# Design review: a 93-residue minibinder against NusB from Nocardiopsaceae

The target is transcription antitermination factor NusB from Nocardiopsaceae.

Target sequence: MASSRRKARIRAVEVLYEAEARDTSVAEVLERRRQQPEPPINEFTRRLAAHIDENRDRVDAVIAEYAVGWTLERMPIVDRNVLRMGVYELLWDDDIPDGVAVAEAVAVVRELSSNEAPTFVNGLLSRILEQKSSLAN

Starting binder sequence, the first template: MSELRKALIEFYKVAAEMNKAMFKEGYSFGVKKLAEKAPELDLEFLLEAAITVFENIIEPLKDEKYKKKVSPELFEKFERVFEKVKKAAKEEE

A model of the two together, with the target as the first chain:
């Protein structure tokens, strides 16, 4: 069954996707969604989306380094925003175990994108995780 | 060590074998990390992640491309270890 944290991660990716598609801020998207009749965005979703956006440049640099032969612009917009979440949680969220961050990103992209996306996300995040263990020592 | 934690340790080891069989070798590193940390991680995280890892393995198996890469013996073992996790989790409740 999908956990509340899984649903919250999906909502965070949707916020990031909307901000990018509309060329507007994550803060503005969060405010607009809070004012809609839908259930309010929970604190986990808000913090996750905001923290990913605050770290956007260094998150994107890591993705670009490990996505050999690809640019962020050539990725589907949903896929790159799931990767941003995954990279952020792997490298800069100490509250999430590394293996959880990878597994959740794969599950989120499976729900939101093409049949090929989970394999791509799994491979990229696994390579980053392998280097994190080496660099952390 | 609780019966749930023992079941989860076994599950993650087999899940890593499944992931390696289905995908390129490097693609199993996240699940291998979970197996490595299972003796010490919080059980709530481990159980929630086990459901996610199970889904991440089962859904691709609907595609013959991946299904043919897994021996019947390994698949049966994978199903058994997940059933042990489910039973142990119900007893914990």
């Amino acid at each position: 069954m999908a956990s509340s944290r899984r649903k919250a991660r999906i909502r965070a990716v949707e916020v990031l996707y909307e901000a990018e598609a509309r060329d507007t801020s994550v803060a503005e998207v969060l405010e607009r969604r809070r004012q809609q009749p839908e259930p309010p965005i929970n604190e986990f979703t808000r913090r996750l989306a905001a923290h990913i956006d605050e770290n956007r440049d260094r998150v994107d640099a890591v993705i670009a380094e490990y996505a050999v032969g690809w640019t962020l612009e050539r990725m589907p917009i949903v896929d790159r925003n799931v990767l941003r979440m995954g990279v952020y949680e792997l490298l800069w969220d100490d509250d999430i175990p590394d293996g959880v961050a990878v597994a959740e990103a794969v599950a989120v992209v499976r729900e939101l994108s093409s049949n090929e996306a989970p394999t791509f996300v799994n491979g990229l995040l696994s390579r980053i995780l392998e280097q994190k263990s080496s660099l952390a020592n | 060590m609780s019966e749930l934690r023992k079941a989860l340790i076994e599950f993650y080891k087999v899940a890593a074998e499944m992931n390696k069989a289905m995908f390129k070798e490097g693609y199993s590193f996240g699940v291998k990390k979970l197996a490595e940390k299972a003796p010490e991680l919080d059980l709530e995280f481990l159980l929630e992640a086990a459901i996610t890892v199970f889904e991440n393995i089962i859904e691709p198996l609907k595609d013959e491309k991946y299904k043919k890469k897994v021996s019947p013996e390994l698949f049966e073992k994978f199903e058994r270890v997940f059933e042990k996790v489910k039973k142990a989790a119900k007893e914990e409740e």

The structures here are computed models, and each stated effect on binding comes from a computed interface score rather than an experiment.

Trial 1. One would expect the Leu41Gln variant, compared with the template, to bind the target much more weakly. Residue 41 sits in the binder's loop between helices 2 and 3, where leucine rested against the target's Pro97. The model did not place glutamine reliably, so its contacts are unknown. A likely reason is that a polar side chain suits the nonpolar proline less well. The template kept Leu41.

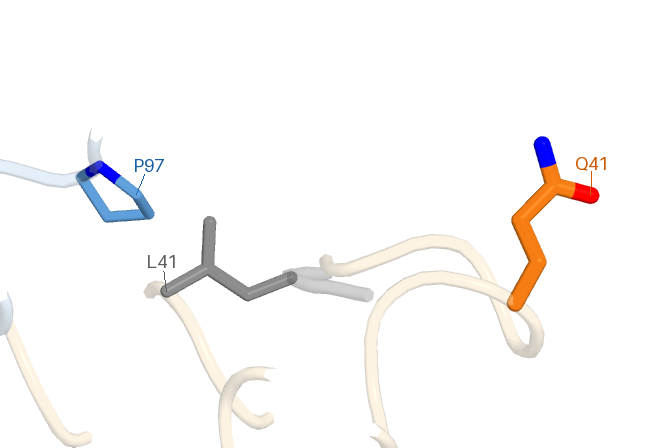
Leu41Gln in close-up beside the target's Pro97, with the old side chain in gray, the new one in orange and the target in blue. Each close-up shows one of several predicted models, with close polar atoms joined by dashes; the text goes by what most predictions agree on, which may be fewer bonds.

Trial 2. With Tyr27Asn on helix 2 and Asn56Ile on helix 3, the binder appeared, in the model, to bind the target far less tightly. Tyr27 had lain against the target's Thr119, Asn122 and Gly123, and its backbone had hydrogen-bonded to Asn122. Asn56 had hydrogen-bonded to Arg110 and to the backbone of Ala103, while also touching Val106. Neither new side chain was placed with confidence. Losing the large aromatic surface of Tyr27 may have contributed, but the pair cannot be separated. Both replacements were dropped.

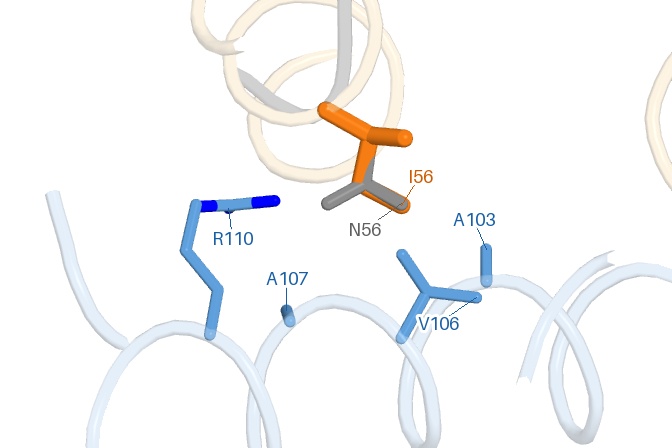
Asn56Ile in close-up, with the target's Ala103, Val106, Ala107 and Arg110.

Trial 3. With Phe29Tyr on helix 2 and Glu59Arg on helix 3 applied, binding to the target was presumably much reduced. Phe29 had covered part of the target's Leu129 and Glu130, and Glu59 had lain against Arg110. The new contacts could not be read from the model. Arginine at 59 would bring positive charge towards the positive Arg110, a plausible source of repulsion, though the effect of Tyr29 was not isolated. The template stayed unchanged.

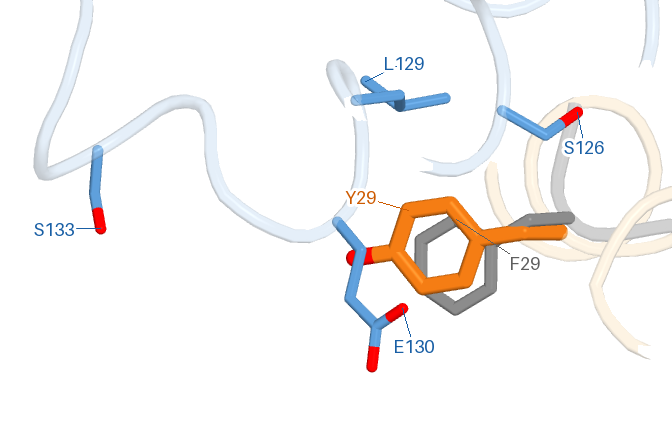
Phe29Tyr in close-up, with the target's Ser126, Leu129, Glu130 and Ser133.

Trial 4. Now, when it came to Gly26Ile, Leu34Asp, Phe45Tyr and Glu48Asn together, predicted binding to the target got much worse. Gly26, in the loop before helix 2, had only grazed the target's Ser126. Leu34 on helix 2 had sat against Gly99, and Phe45 on helix 3 against Pro97. Glu48, also on helix 3, had formed a salt bridge with Arg5. None of the four new side chains had a dependable placement. Asparagine carries no charge to pair with Arg5, which may be part of the loss, but no single replacement can be blamed. All four were set aside.

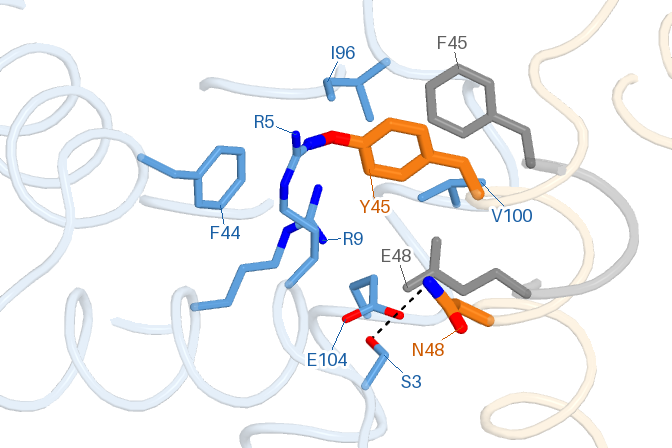
Phe45Tyr and Glu48Asn in close-up, with the target's Arg5, Ile96, Val100 and Glu104 among the residues drawn.

Trial 5. One would expect the variant with Phe29Thr and Asn56Met, compared with the template, to bind the target much more weakly. The replacements removed the phenylalanine that had touched the target's Leu129 and Glu130, and the asparagine that had hydrogen-bonded to Arg110 and the Ala103 backbone. The model left the positions of Thr29 and Met56 uncertain. The contacts therefore do not show which change mattered, and neither was kept.

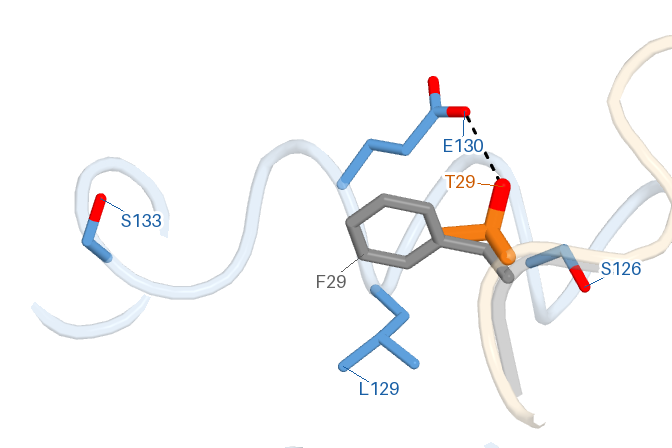
Phe29Thr in close-up, with the target's Ser126, Leu129, Glu130 and Ser133.

Trial 6. With Glu59Asp, the binder appeared, in the model, to bind the target far less tightly. This helix 3 position had lain against the target's Arg110. Aspartate keeps the negative charge on a shorter side chain, so reach may have mattered, but its modelled position was too uncertain to confirm this. Glu59 remained in the template.

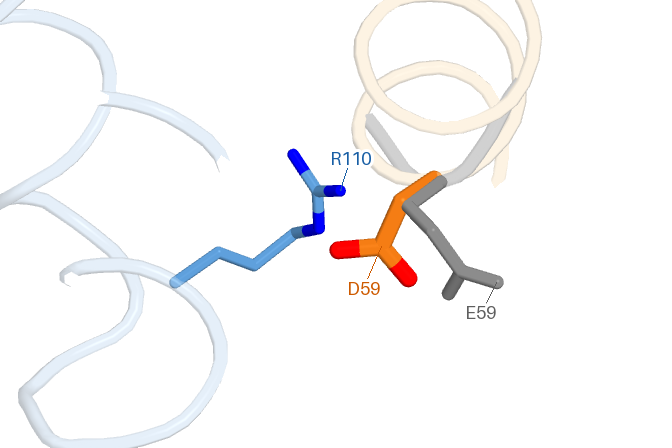
Glu59Asp in close-up beside the target's Arg110.

Trial 7. With Phe45Glu applied, binding to the target was presumably enhanced by a large margin. Residue 45, on helix 3, touched the target's Pro97 both before and after, so that contact does not explain the gain. The target's Arg5 and Arg6 lie near this helix, and a negative side chain may suit that positive surroundings better than an aromatic ring. Glu45 was carried forward, giving a new template.

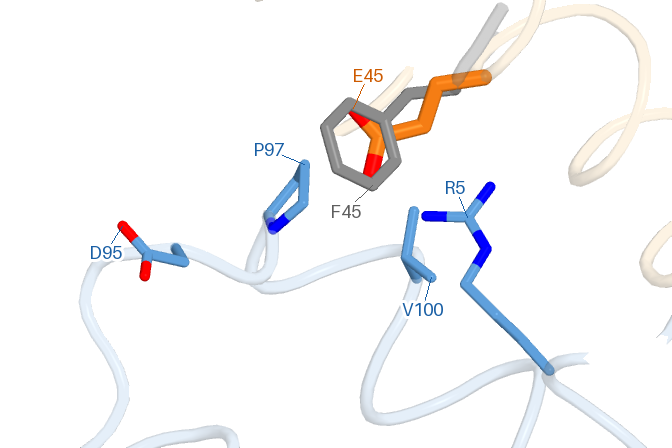
Phe45Glu in close-up, with the target's Arg5, Asp95, Pro97 and Val100.

Trial 8. Now, when it came to Leu34Phe, predicted binding to the target got much worse. Leu34, on helix 2, had rested on the target's Gly99. Phenylalanine is also nonpolar but larger, so there may not have been room for it; the model gave no trustworthy position to check. The template kept Leu34.

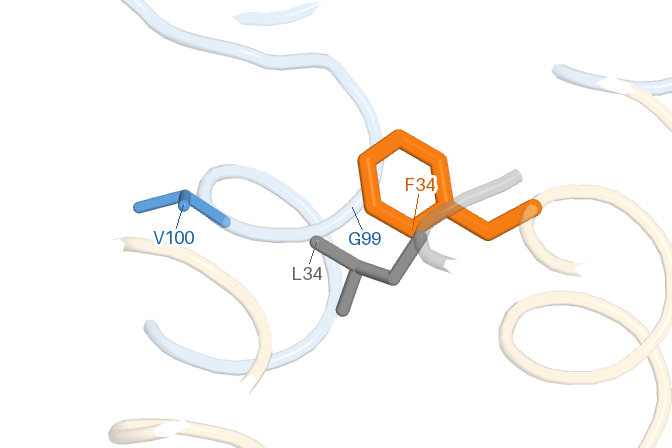
Leu34Phe in close-up, with the target's Gly99 and Val100.

Trial 9. One would expect the Glu55Trp variant, compared with the template, to bind the target much more weakly. From helix 3, Glu55 had formed salt bridges with two target residues, Arg6 and Arg110. Tryptophan has no charge to replace them, which probably accounts for much of the loss, although its own contacts were not resolved. Glu55 was retained.

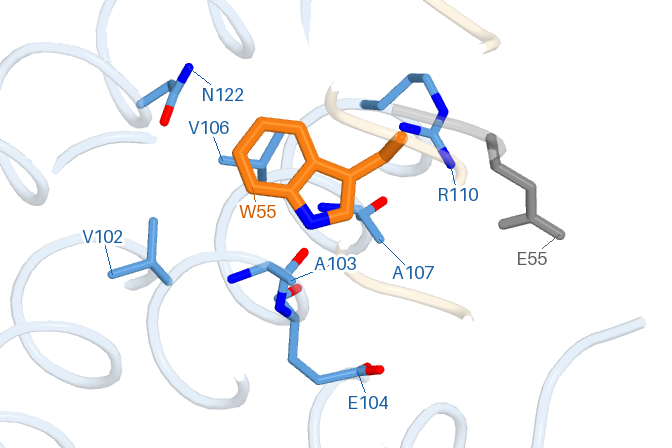
Glu55Trp in close-up, with the target's Ala103, Val106, Arg110 and Asn122 among the residues drawn.

Trial 10. With Phe23Leu, the binder appeared, in the model, to bind the target less tightly. Phe23 lies in the loop before helix 2, where it only brushed the target's Thr119. Leucine made no lasting contact. Its smaller, non-aromatic side chain may simply have offered less surface here. Phe23 stayed.

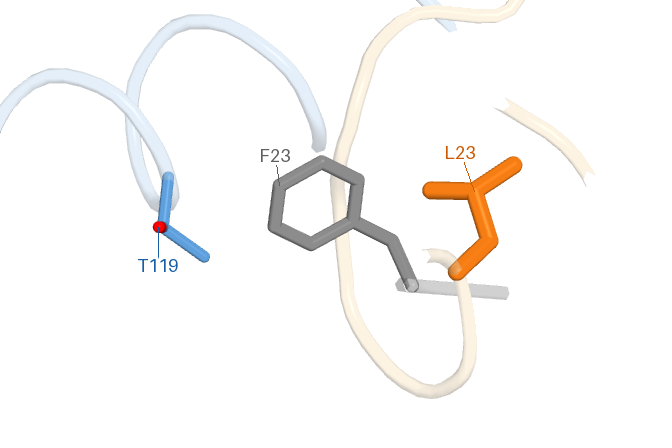
Phe23Leu in close-up beside the target's Thr119.

Trial 11. With Glu45Arg and Ala49Lys applied, binding to the target was presumably much reduced. Both positions are on helix 3. Glu45 had touched the target's Pro97, and Ala49 had come close to Val100 without a firm contact. The replacements added two positive charges near the target's Arg5 and Arg6, so repulsion is a reasonable suspicion. With neither new side chain placed securely, their separate effects are unknown. The template kept Glu45 and Ala49.

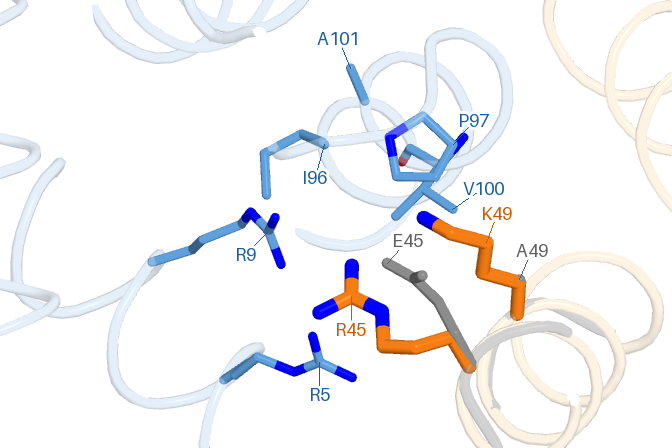
Glu45Arg and Ala49Lys in close-up, with the target's Arg5, Arg9, Pro97 and Val100 among the residues drawn.

Trial 12. Now, when it came to Leu41Phe, Glu48Ala, Val53Thr and Glu59Asp together, predicted binding to the target got much worse. Three positions kept their contacts: Phe41 with the target's Pro97, Thr53 lightly with Ala103, and Asp59 with Arg110. At 48, on helix 3, glutamate's hydrogen bond to Ser3 disappeared, and Glu45 also lost its contact with Pro97. Alanine's side chain cannot hydrogen-bond, which may have contributed, but the four effects remain entangled. None was adopted.

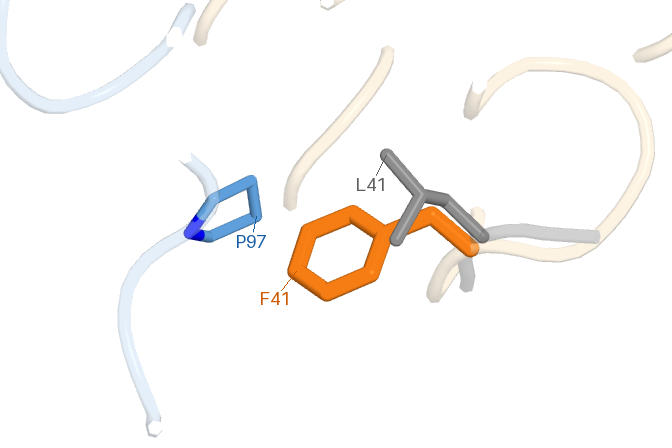
Leu41Phe in close-up beside the target's Pro97.

Trial 13. One would expect the variant with Phe29Gly, Gly30Ala, Lys33Arg and Leu41Arg, compared with the template, to bind the target much more weakly. On helix 2, Phe29 had touched the target's Glu130, while Gly30 and Lys33 had made only marginal approaches to the surface around Gly99 and Leu129. Leu41, in the following loop, had rested on Pro97. The new side chains could not be located reliably. Charged arginine in place of nonpolar Leu41 is one possible cause, unproven in this group. The template was unchanged.

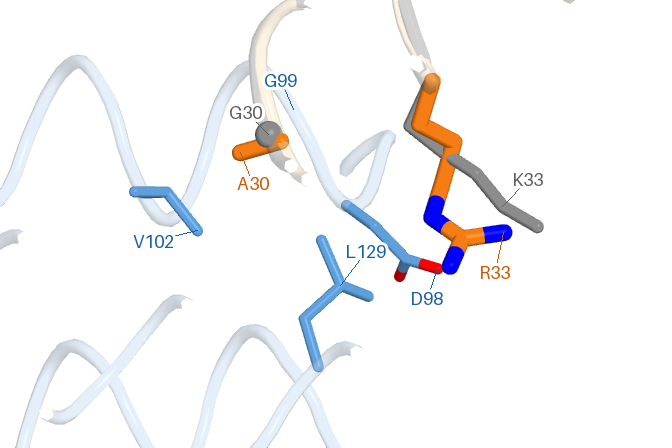
Gly30Ala and Lys33Arg in close-up, with the target's Asp98, Gly99, Val102 and Leu129.

Trial 14. With Tyr27Leu and Glu59Lys, the binder appeared, in the model, to bind the target far less tightly. Tyr27 on helix 2 had covered the target's Thr119, Asn122 and Gly123, with a backbone hydrogen bond to Ser126. Glu59 on helix 3 had lain against Arg110. Lysine would face that arginine with like charge, a possible penalty, but the model settled neither new contact and the pair was not split. Both original residues stayed.

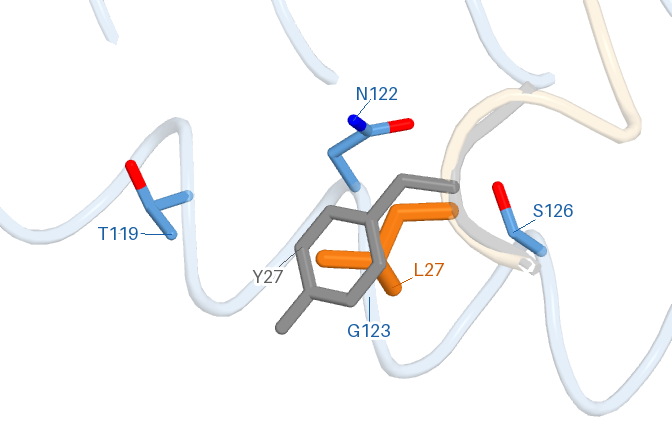
Tyr27Leu in close-up, with the target's Thr119, Asn122, Gly123 and Ser126.

Trial 15. With Phe29Asn and Lys37Glu applied, binding to the target was presumably enhanced. Both lie on helix 2. Phe29 had touched the target's Glu130; Asn29 instead lay against Ser126, and its side chain hydrogen-bonded to the Ser126 backbone. Residue 37 went from no contact to a light one with Pro97, and the unchanged Lys33 gained contact with Asp98. Asparagine's ability to form a hydrogen bond that phenylalanine's side chain cannot may have helped, though the two replacements were not tested apart. Both entered the new template.

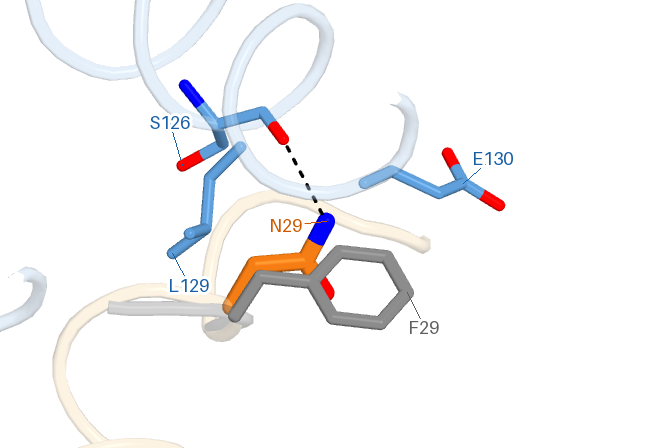
Phe29Asn in close-up, with the target's Ser126, Leu129 and Glu130.

Trial 16. Now, when it came to Asn19Leu, Asn56Met, Glu59Asn and Lys84Glu together, predicted binding to the target got better. On helix 1, Leu19 came near the target's Asn122. On helix 3, Met56 gave up asparagine's hydrogen bonds but touched Val106 and Asn122, while Asn59 lost contact with Arg110. Residue 84 on helix 5 touched nothing before or after. The binder also shifted: Lys33 gained contacts with Gly99 and Leu129, and the Gly30 backbone hydrogen-bonded to Ser126, while Glu45 lost Pro97 and Thr52 lost Arg6 and Ala103. Nonpolar Met56 may suit Val106, but the gain cannot be assigned to one replacement. All four were carried forward.

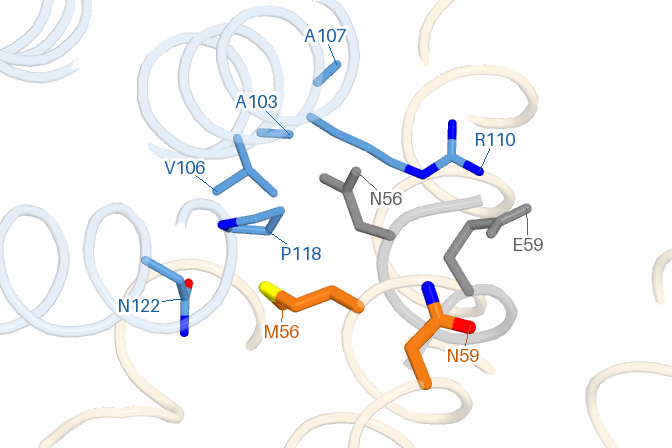
Asn56Met and Glu59Asn in close-up, with the target's Ala103, Val106, Arg110 and Asn122 among the residues drawn.

The design from trial 16 was the best overall, with predicted binding far better than the start. It combines Phe45Glu, Phe29Asn, Lys37Glu, Asn19Leu, Asn56Met, Glu59Asn and Lys84Glu.

Final binder sequence: MSELRKALIEFYKVAAEMLKAMFKEGYSNGVKKLAEEAPELDLEELLEAAITVFEMIINPLKDEKYKKKVSPELFEKFERVFEEVKKAAKEEE

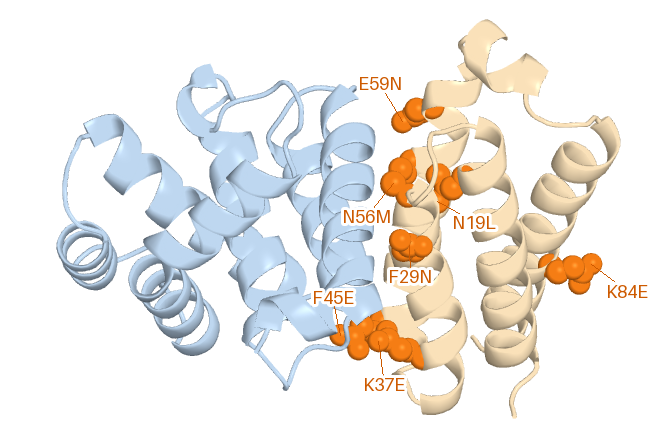
The whole final complex, with the target in pale blue, the binder in pale orange and the side chains that differ from the start as orange spheres.

What this target wants from a binder, as far as the predictions show, is acidic side chains on helix 3 facing its arginines. Glu55 has the clearest support: replacing it alone was costly, and in the final model it pairs with Arg110. Glu48 pairs with Arg6 and hydrogen-bonds to Ser3, though it was only ever replaced alongside others. Glutamate at 45 is favored over phenylalanine, and arginine there is best avoided.

Around Pro97, Gly99 and Val100, the predictions favor leucine at 41 and 34. Glutamine at 41 and phenylalanine at 34 each did badly alone. Phe23 is worth keeping beside Thr119. Tyr27 also looks worth keeping near Asn122 and Gly123, though its replacements were always tested in company.

Along Ser126, Asn29 offers a hydrogen bond, but its benefit was never separated from that of Glu37. Glu37 touches Pro97 and hydrogen-bonds to the backbone of Asp98 and Gly99, yet sits close to Asp98's like charge. Lys33 is better matched to Asp98.

Positions 56 and 59 depend on context. Methionine at 56 appeared in both a losing and a winning group. At 59, aspartate alone did badly, the basic replacements fell only in losing groups, and asparagine was accepted within the last group despite touching nothing. The predictions favor testing these two singly before relying on either.